# Reading an antibody interface, change by change

The target is an HTH cro/C1-type domain-containing protein, or possibly one domain of it: MEDGKAYKMNLELIKKARIEKGDSLQKMVNLIEVLDKTKYYRRENGIINFKPEEIPLIAHILEIPLEKMFIKVSKKEIHCSK

The starting antibody Fv, its heavy and light chains each numbered sequentially: VH: QVQLKQSDAELVKPGASVKISCKASGYTFTWRFAHWVKQKPEQGLDWIGYIFIDISFTKYNEKFKDKVTLTADKSSSTASMHLNSLTSEDSAVYFCKRRLGTIEYWGQGTTLTVSS VL: DILMTQSHKFMSTSVGDRVSITCKASQDIEKLLAWYQQKPGRSPKVLIYSASNRETGVPDRFTGSGSGTDFTLTISNVQSEDLTDYFCQQSDDFPWTFGVGTKLELK

Predicted complex (target, then binder):
């Protein structure tokens, strides 16, 4: 039962939702307060992971159901990242 | 004009509990985070934690997690801090603070005195 | 926790002088630093955010500079109302932490 399922953040949905709400990066970080523009940019673009405590805040602000914040990854994708 | 009004000063006995409130007025759309800060006389400031009012999501400084409980009532724009099992080490001025857009707002502070 | 060090608890100056208050972070915090002023019996007031940006209504004699670990608040043409407490705060990681403060006094 190891890693038959692995999940990553649905960064495309997050970015799409932000753009659809008309939120610039600066407007987004003003709403979040706990991330600055650079930290948010890095997360939204997959340079570094969102921390678990950030996920409920982002989901609520962008009106994304929490379960849609994640997508399942294939075993190939996991191996390639190593 | 945005204002954060905190509850009045408290004088309490050791072992008691207290609730300090912070009510926002003058903004209705974007007060989402309330941060709490402790200041002891002639000492620095300690960040206690925040509550994200929209969903009552909390983050605590580990130093305070067993002492403090943060709550909020969105309909009244009020955030509250509950302190339990008070000792003289809890005597301090407590502030709530909030950023609205790029402007930072602080409550006037609530003085808590724990005296035997 | 990120330690914020203000090396001088007290600094003496005269009205009209230029003074610089320093703050050092125990790790790289980029520019995620704010400077606060606090007068006795009052709540803190932010002067500078993001290391160098003045808050609305703050006189231009207050200047913030630095990045990484070393930060400076400079007050040019010190006024009598500036003779009070100043402290830094990092917002790079939780818990947010403050310097212990520097009290600016009349020489």
């Amino acid at each position: 039962m190891e890693d038959g399922k692995a999940y990553k953040m649905n960064l495309e949905l997050i970015k799409k939702a932000r753009i659809e709400k008309g939120d610039s990066l600066q407007k987004m970080v003003n709403l979040i307060e706990v991330l600055d523009k650079t930290k948010y940019y890095r997360r939204e673009n997959g340079i570094i992971n969102f921390k678990p405590e950030e996920i409920p805040l982002i989901a609520h602000i962008l009106e994304i159901p929490l379960e849609k914040m994640f997508i399942k990854v294939s075993k190939k994708e996991i191996h390639c990242s190593k | 004009q945005v204002q954060l009004k905190q509850s009045d000063a408290e004088l309490v006995k050791p072992g008691a509990s207290v609730k300090i409130s912070c009510k926002a007025s003058g903004y209705t759309f974007t007060w989402r985070f309330a941060h709490w800060v402790k200041q002891k006389p002639e000492q620095g400031l300690d960040w206690i934690g925040y509550i994200f009012i929209d969903i009552s999501f909390t983050k605590y400084n580990e130093k305070f997690k067993d002492k403090v409980t943060l709550t909020a009532d969105k309909s009244s724009s009020t955030a509250s801090m509950h302190l339990n099992s008070l000792t003289s080490e809890d005597s301090a001025v407590y502030f709530c603070k909030r950023r609205l857009g790029t402007i930072e707002y602080w409550g006037q502070g609530t003085t808590l005195t724990v005296s035997s | 926790d990120i330690l914020m060090t203000q090396s001088h608890k007290f600094m003496s100056t005269s009205v009209g002088d230029r003074v610089s208050i320093t703050c050092k972070a125990s790790q790289d915090i980029e520019k995620l630093l704010a400077w606060y002023q606090q007068k006795p019996g009052r709540s803190p007031k932010v002067l500078i955010y993001s290391a160098s940006n003045r808050e609305t209504g703050v006189p231009d004699r207050f200047t913030g500079s630095g990045s990484g670990t070393d930060f400076t608040l400079t007050i040019s043409n010190v006024q009598s109302e500036d003779l009070t407490d100043y402290f830094c705060q990092q917002s790079d990681d939780f818990p947010w932490t403050f310097g212990v403060g520097t009290k600016l006094e009349l020489k």

Every structure and binding outcome here is computed, not measured.

## Candidate 1

Carrying heavy Phe57 to Trp and heavy Arg99 to Lys, the binder is predicted to bind better than the starting design, our first reference. In CDR-H2, Trp57 keeps the phenylalanine's contacts with target Glu53, Pro56 and Leu57 and adds a hydrogen bond to the Glu53 backbone, which an indole NH can donate and a phenyl ring cannot. Position 99, in CDR-H3, only grazes target Glu33 with either side chain. The new bond is the likelier explanation, and both changes enter the reference.

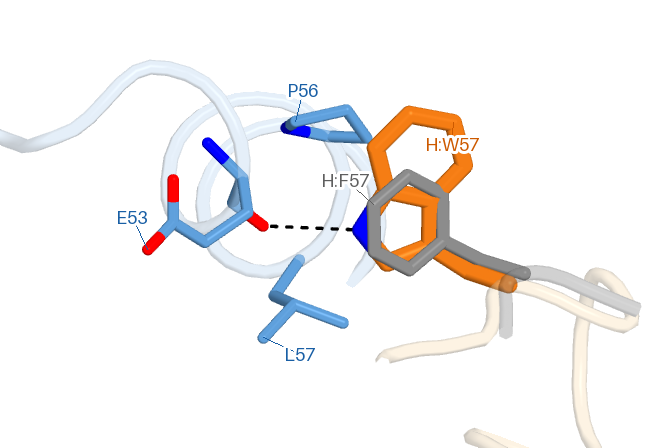
Heavy Phe57 to Trp beside target Glu53, Pro56 and Leu57, with the old side chain gray, the new one orange and the target blue. These views use one predicted model apiece and draw its polar contacts as dashes; the text goes by what most predictions agree on, which may be fewer bonds.

## Candidate 2

Changing heavy His35 to Ala and heavy Phe52 to His makes predicted binding far worse. His35, in CDR-H1, has no lasting target contact in the reference, while Phe52, in CDR-H2, lies against target Leu57, His60 and Ile61. The variant cannot be placed reliably, so the cause is unresolved. The reference stands.

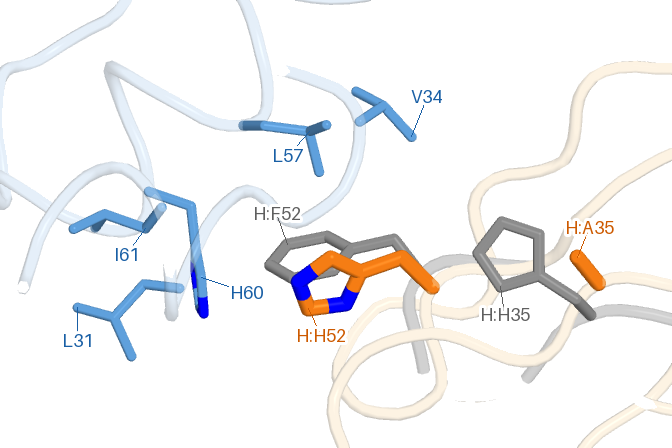
Heavy Phe52 to His and His35 to Ala near target Val34, Leu57, His60 and Ile61.

## Candidate 3

Once heavy Lys99 to Glu and light Leu32 to Phe are adopted, the binder is predicted to hold far more loosely, and both are dropped. Glu99 would bring negative charge near target Glu33, and a ring might crowd the spot where Leu32, in CDR-L1, meets target Asp36 and Lys39. Without a trustworthy pose, both ideas remain inferences.

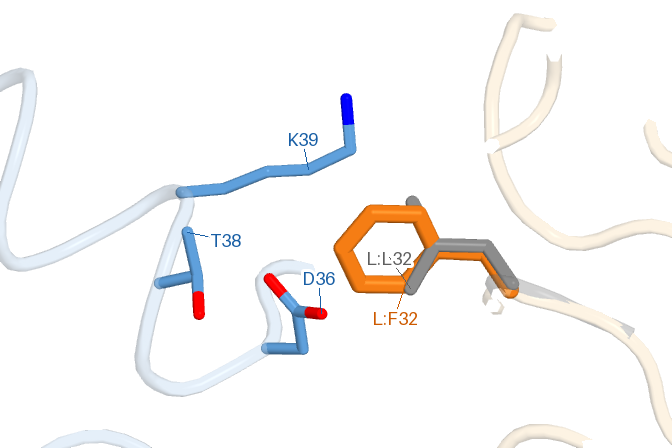
Light Leu32 to Phe, laid onto the reference pose, near target Asp36, Thr38 and Lys39.

## Candidate 4

With heavy Phe33 to Arg and heavy Phe52 to Leu, predicted binding is severely impaired. Phe33, in CDR-H1, covers target Ile32, Glu33, Val34 and Leu57, a largely nonpolar patch where a charge is probably unwelcome. The Phe52 ring is lost too, and no dependable complex emerges. Neither change is kept.

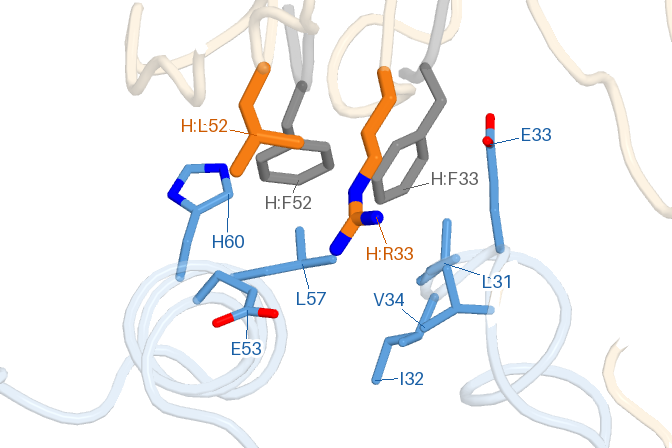
Heavy Phe33 to Arg and Phe52 to Leu near target Ile32, Val34, Leu57 and His60.

## Candidate 5

Heavy Phe52 to His and heavy Trp57 to Phe make the binder bind far worse in prediction. Both positions touch target Leu57 in the reference, and Phe57 cannot donate the hydrogen bond to target Glu53. The pose is too uncertain to apportion the loss, and the reference stays.

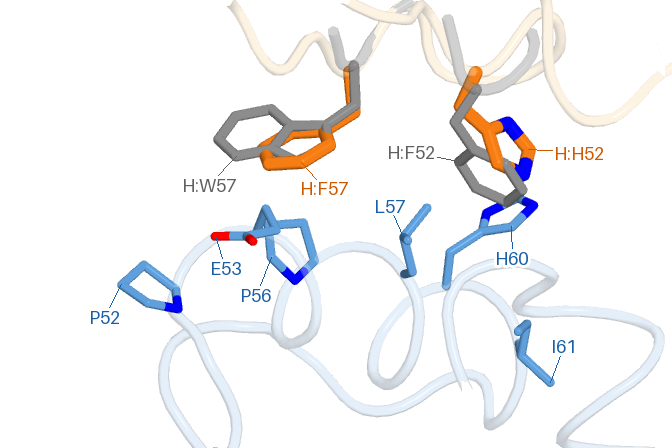
Heavy Trp57 to Phe and Phe52 to His near target Glu53, Pro56, Leu57 and His60.

## Candidate 6

Once heavy Phe33 to Leu and heavy Phe52 to Lys are in place, the expected grip is far looser. Leucine offers the patch around target Ile32 less surface than a ring, and lysine would put charge beside target Leu57 and Ile61. No reliable pose tests either explanation, and the pair is discarded.

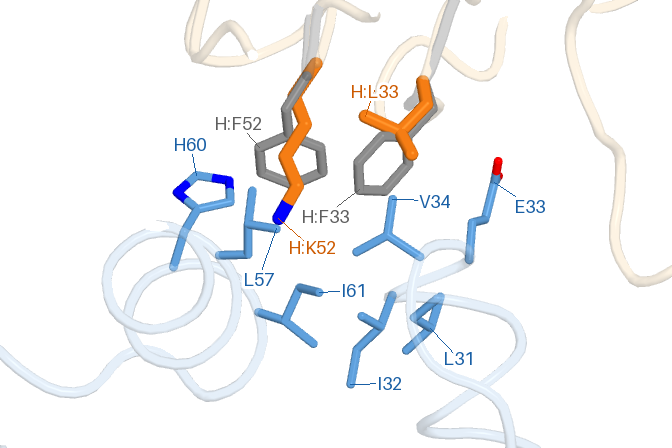
Heavy Phe33 to Leu and Phe52 to Lys, laid onto the reference pose, near target Ile32, Leu57 and Ile61.

## Candidate 7

Carrying heavy Phe33 to Leu and heavy Phe52 to Val, the binder is predicted to be greatly impaired. Both replacements are nonpolar, so hydrophobicity alone seems insufficient: smaller side chains may leave gaps around target Leu57. Placement is again uncertain, and the reference holds.

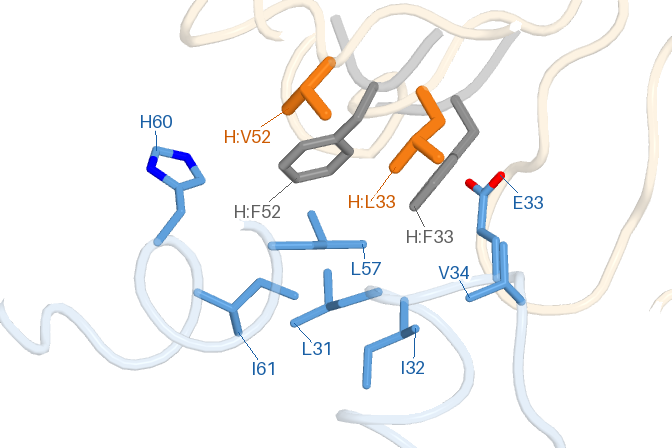
Heavy Phe33 to Leu and Phe52 to Val near target Ile32, Val34, Leu57 and Ile61.

## Candidate 8

Heavy Arg32 to Gln and light Asp93 to Gly make computed binding far worse. Arg32, in CDR-H1, merely brushes target Leu31 and Ile61, while Asp93, in CDR-L3, forms a salt bridge with target Lys51. Glycine removes that charge and may loosen the loop, though no credible pose confirms this. Both are set aside.

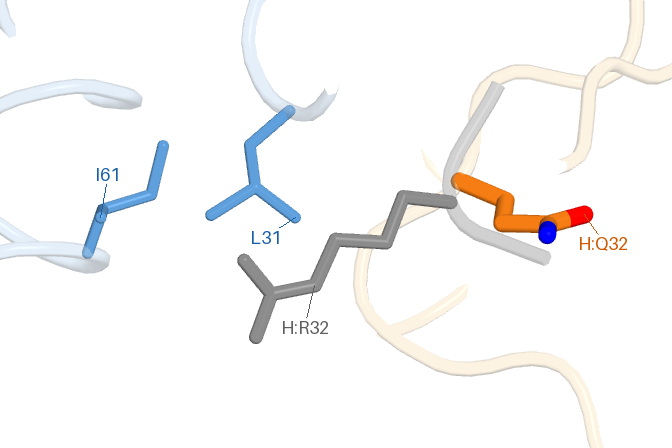
Heavy Arg32 to Gln near target Leu31 and Ile61.

## Candidate 9

Once heavy Trp31 to Gln and heavy Tyr50 to Leu are adopted, the binder is predicted to hold more tightly. In CDR-H1, Trp31 has no consistent contact, whereas Gln31 reaches target Glu33. In CDR-H2, Leu50 keeps the tyrosine's contact with target Val34.

Heavy His35 also gains a hydrogen bond to Glu33. Better polar partnering of that carboxylate plausibly outweighs the losses: heavy Ile55 and Trp57 leave target Pro56, and light Glu30 loses its salt bridge to target Arg42. Both changes join the reference.

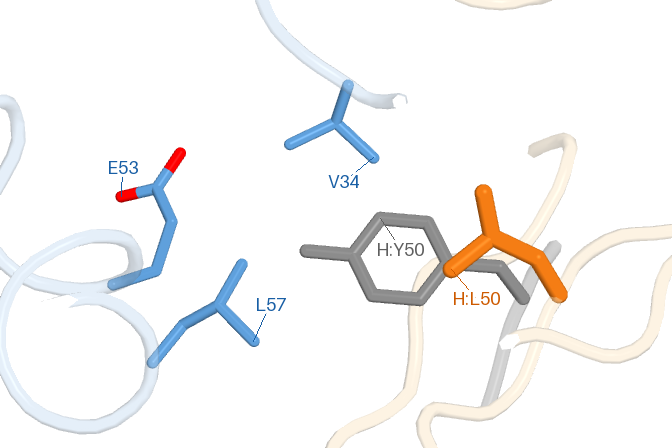
Heavy Tyr50 to Leu near target Val34, Glu53 and Leu57.

## Candidate 10

With heavy Phe33 to Arg and heavy Phe52 to Met, modelled binding is badly impaired, and no convincing pose is found. Methionine retains nonpolar character beside target Leu57 and Ile61, but arginine again replaces the ring over target Ile32, probably a poor exchange despite nearby Glu33. The reference stays.

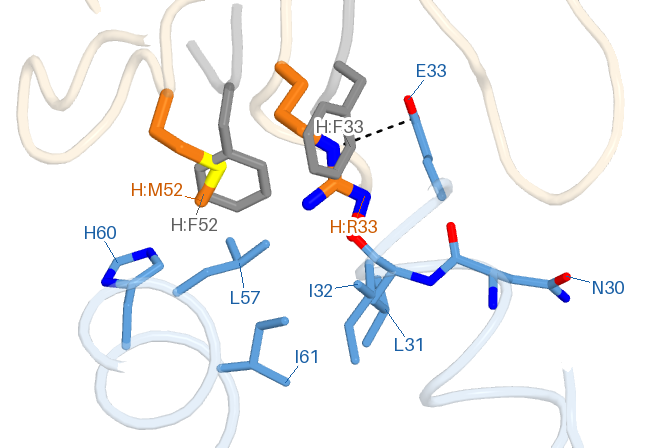
Heavy Phe33 to Arg and Phe52 to Met near target Ile32, Glu33, Leu57 and Ile61.

## Candidate 11

Heavy Phe33 to Ser and heavy Ile55 to Tyr make predicted binding far worse. Serine is too small to cover the ring's patch, and tyrosine may crowd target His60, which Ile55 touches from CDR-H2. The complex is too uncertain to distinguish these possibilities, and neither change is retained.

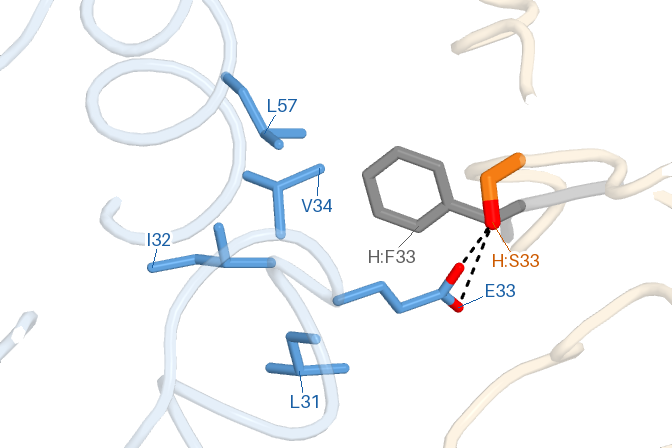
Heavy Phe33 to Ser near target Ile32, Glu33, Val34 and Leu57.

## Candidate 12

Once heavy Phe52 to Leu and light Phe94 to Trp are introduced, the binder is expected to hold far more loosely. Leu52 keeps target His60 but loses Leu57 and Ile61. Trp94, in CDR-L3, still touches target Val34, while heavy Phe33 and Leu50 no longer do, suggesting that the larger ring displaces its neighbors. The reference is unchanged.

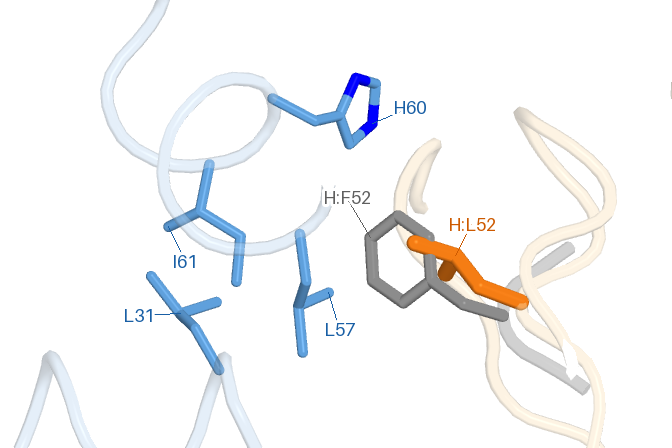
Heavy Phe52 to Leu near target Leu31, Leu57, His60 and Ile61.

## Candidate 13

Carrying heavy Phe52 to His and light Phe94 to Leu, the binder is greatly improved in predicted binding. His52 only skims target Leu57 and His60, and Leu94 keeps target Val34. The gains lie elsewhere: heavy Gln31 hydrogen-bonds to target Glu33, light Trp96 meets that same residue, and heavy Ile55 reaches Leu57. Meanwhile, heavy Phe33 leaves Val34, and heavy Asp54 loses its contact and hydrogen bond with His60.

Smaller side chains may let the interface settle around Glu33. His52 also appears in candidates 2 and 5, so its effect seems to depend on its company, and neither change earns sole credit. Both enter the reference.

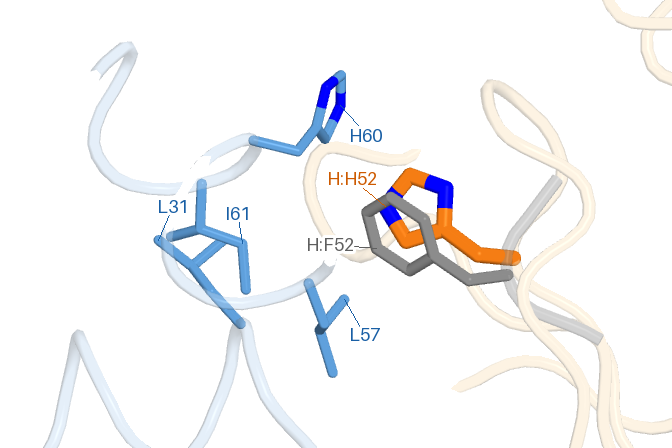
Heavy Phe52 to His near target Leu31, Leu57, His60 and Ile61.

## Candidate 14

Light Glu30 to Ser and light Glu55 to Gln make essentially no difference to predicted binding. These positions, in CDR-L1 and CDR-L2, lack sustained target contacts before and after, which likely explains why their charges are dispensable. The reference stays.

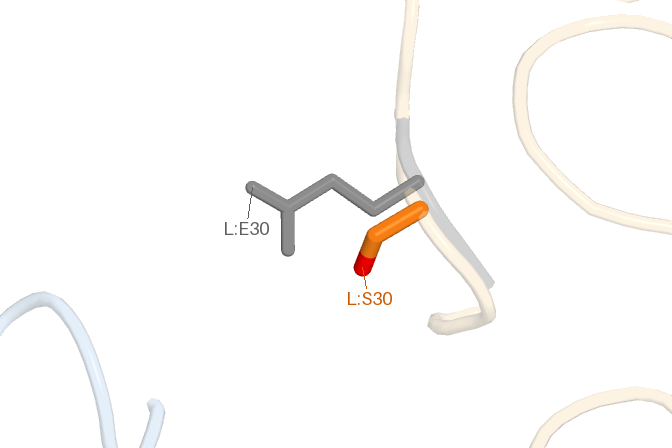
Light Glu30 to Ser, with no target residue close enough to draw.

## Candidate 15

Once heavy Leu50 to Tyr and heavy Trp57 to Phe are adopted, predicted binding is far looser. Both reference residues now touch target Val34. Restoring the originals adds bulk at 50 and removes the donor to the target Glu53 backbone at 57. Either could matter, but the pose is unreliable. Both reversions are dropped.

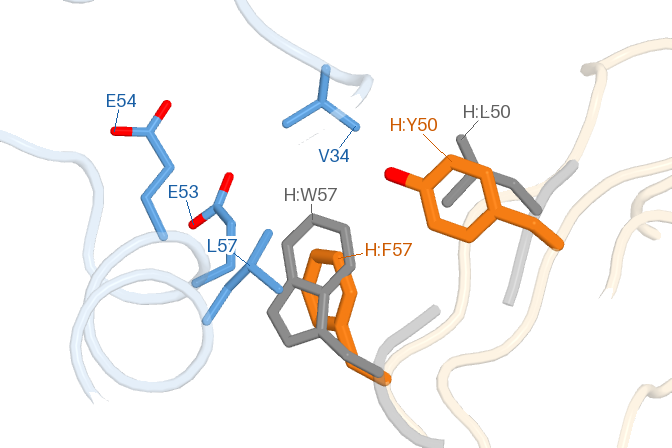
Heavy Trp57 to Phe and Leu50 to Tyr near target Val34, Glu53 and Leu57.

## Candidate 16

With heavy Gly101 to Leu and light Trp96 to Leu, computed binding is severely impaired. Gly101, in CDR-H3, sits at the edge of target Asn30, perhaps without room for a side chain. Trp96, in CDR-L3, spreads over target Glu33 and Val34, which leucine would cover less fully. No dependable pose decides between these explanations, and the reference stands.

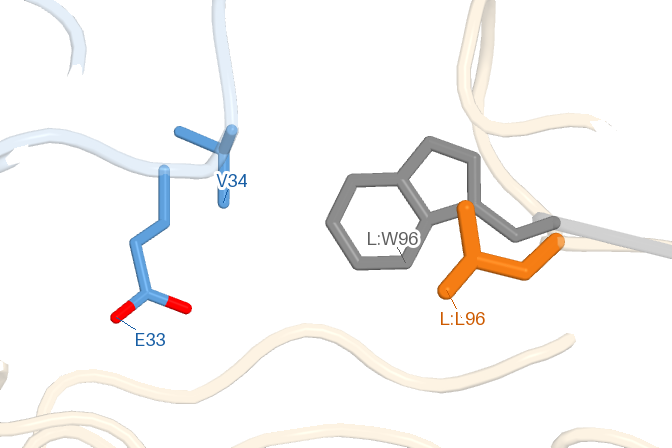
Light Trp96 to Leu near target Glu33 and Val34.

## Candidate 17

Heavy Gln31 to Asn and light Leu32 to Val make predicted binding far worse. Asn31 keeps the hydrogen bond to the target Asn30 backbone but loses the packing against that residue and the bond to target Glu33, suggesting that reach matters. Val32 still touches target Asp36, but light Glu30 now lies near that like charge, and heavy Ile55 leaves target Leu57. Neither shortening is kept.

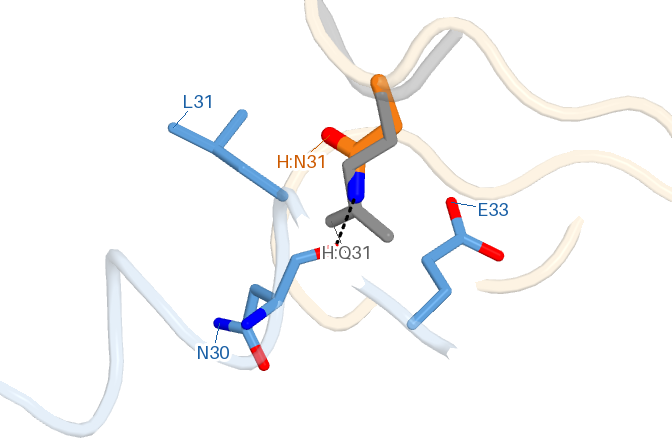
Heavy Gln31 to Asn near target Asn30, Leu31 and Glu33.

## Candidate 18

Once heavy Trp57 to Phe and heavy Lys99 to Arg are made, the binder is predicted to hold far more loosely. Phe57 retains target Val34, Glu53 and Leu57 but loses the backbone hydrogen bond, while Arg99 only grazes target Asn30 and Glu33. Heavy Gln31 loses its bond to Glu33, and a new salt bridge from light Asp93 to target Lys39 apparently cannot compensate. The reference stays.

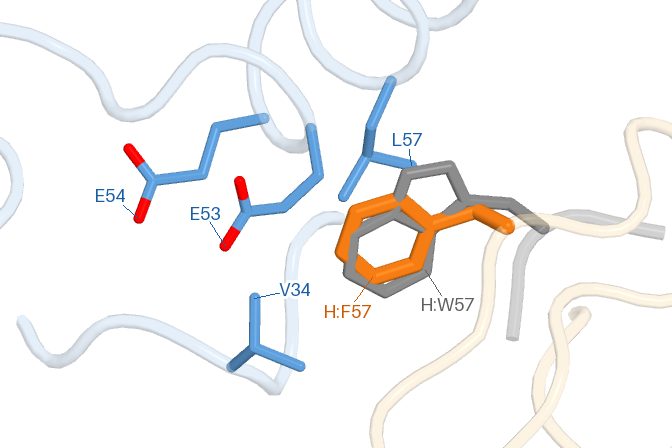
Heavy Trp57 to Phe near target Val34, Glu53 and Leu57.

## What this target asks of a binder

The best design is candidate 13, with a confidently modelled interface and far better predicted binding than the start. It carries heavy Gln31, Leu50, His52, Trp57 and Lys99, and light Leu94.

Its sequence: VH: QVQLKQSDAELVKPGASVKISCKASGYTFTQRFAHWVKQKPEQGLDWIGLIHIDISWTKYNEKFKDKVTLTADKSSSTASMHLNSLTSEDSAVYFCKRKLGTIEYWGQGTTLTVSS VL: DILMTQSHKFMSTSVGDRVSITCKASQDIEKLLAWYQQKPGRSPKVLIYSASNRETGVPDRFTGSGSGTDFTLTISNVQSEDLTDYFCQQSDDLPWTFGVGTKLELK

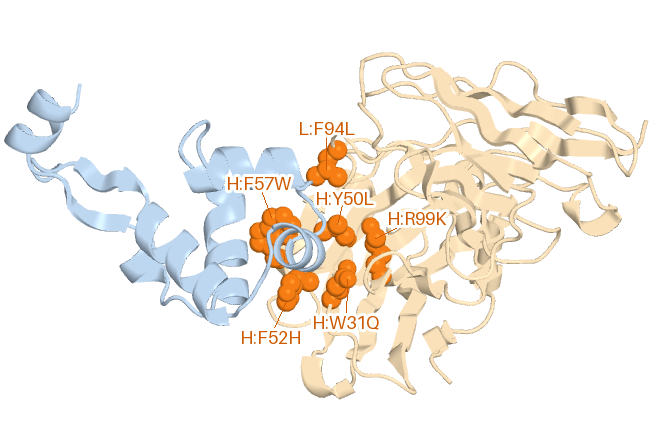
The final complex, target pale blue and binder pale orange, with side chains that differ from the start as orange spheres.

The predictions favor well-fitted nonpolar cover for target Ile32, Val34 and Leu57: aromatic rings at heavy 33, heavy 57 and light 96, with leucines at heavy 50 and light 94 and isoleucine at heavy 55. They also favor precisely placed hydrogen-bond donors, with heavy Gln31 and His35 serving target Glu33 and heavy Trp57 serving the Glu53 backbone. Salt bridges join heavy Lys59 to target Glu53 and light Asp92 to target Lys39, although neither binder position is varied.

Since every change comes paired, the cautions are inferences. The predictions argue against replacing heavy Phe33 or Trp57, shortening heavy Gln31, adding bulk around target Val34, and bringing more negative charge toward target Glu33 or Asp36. At heavy 52, they favor histidine only in a suitable setting, here alongside light Leu94.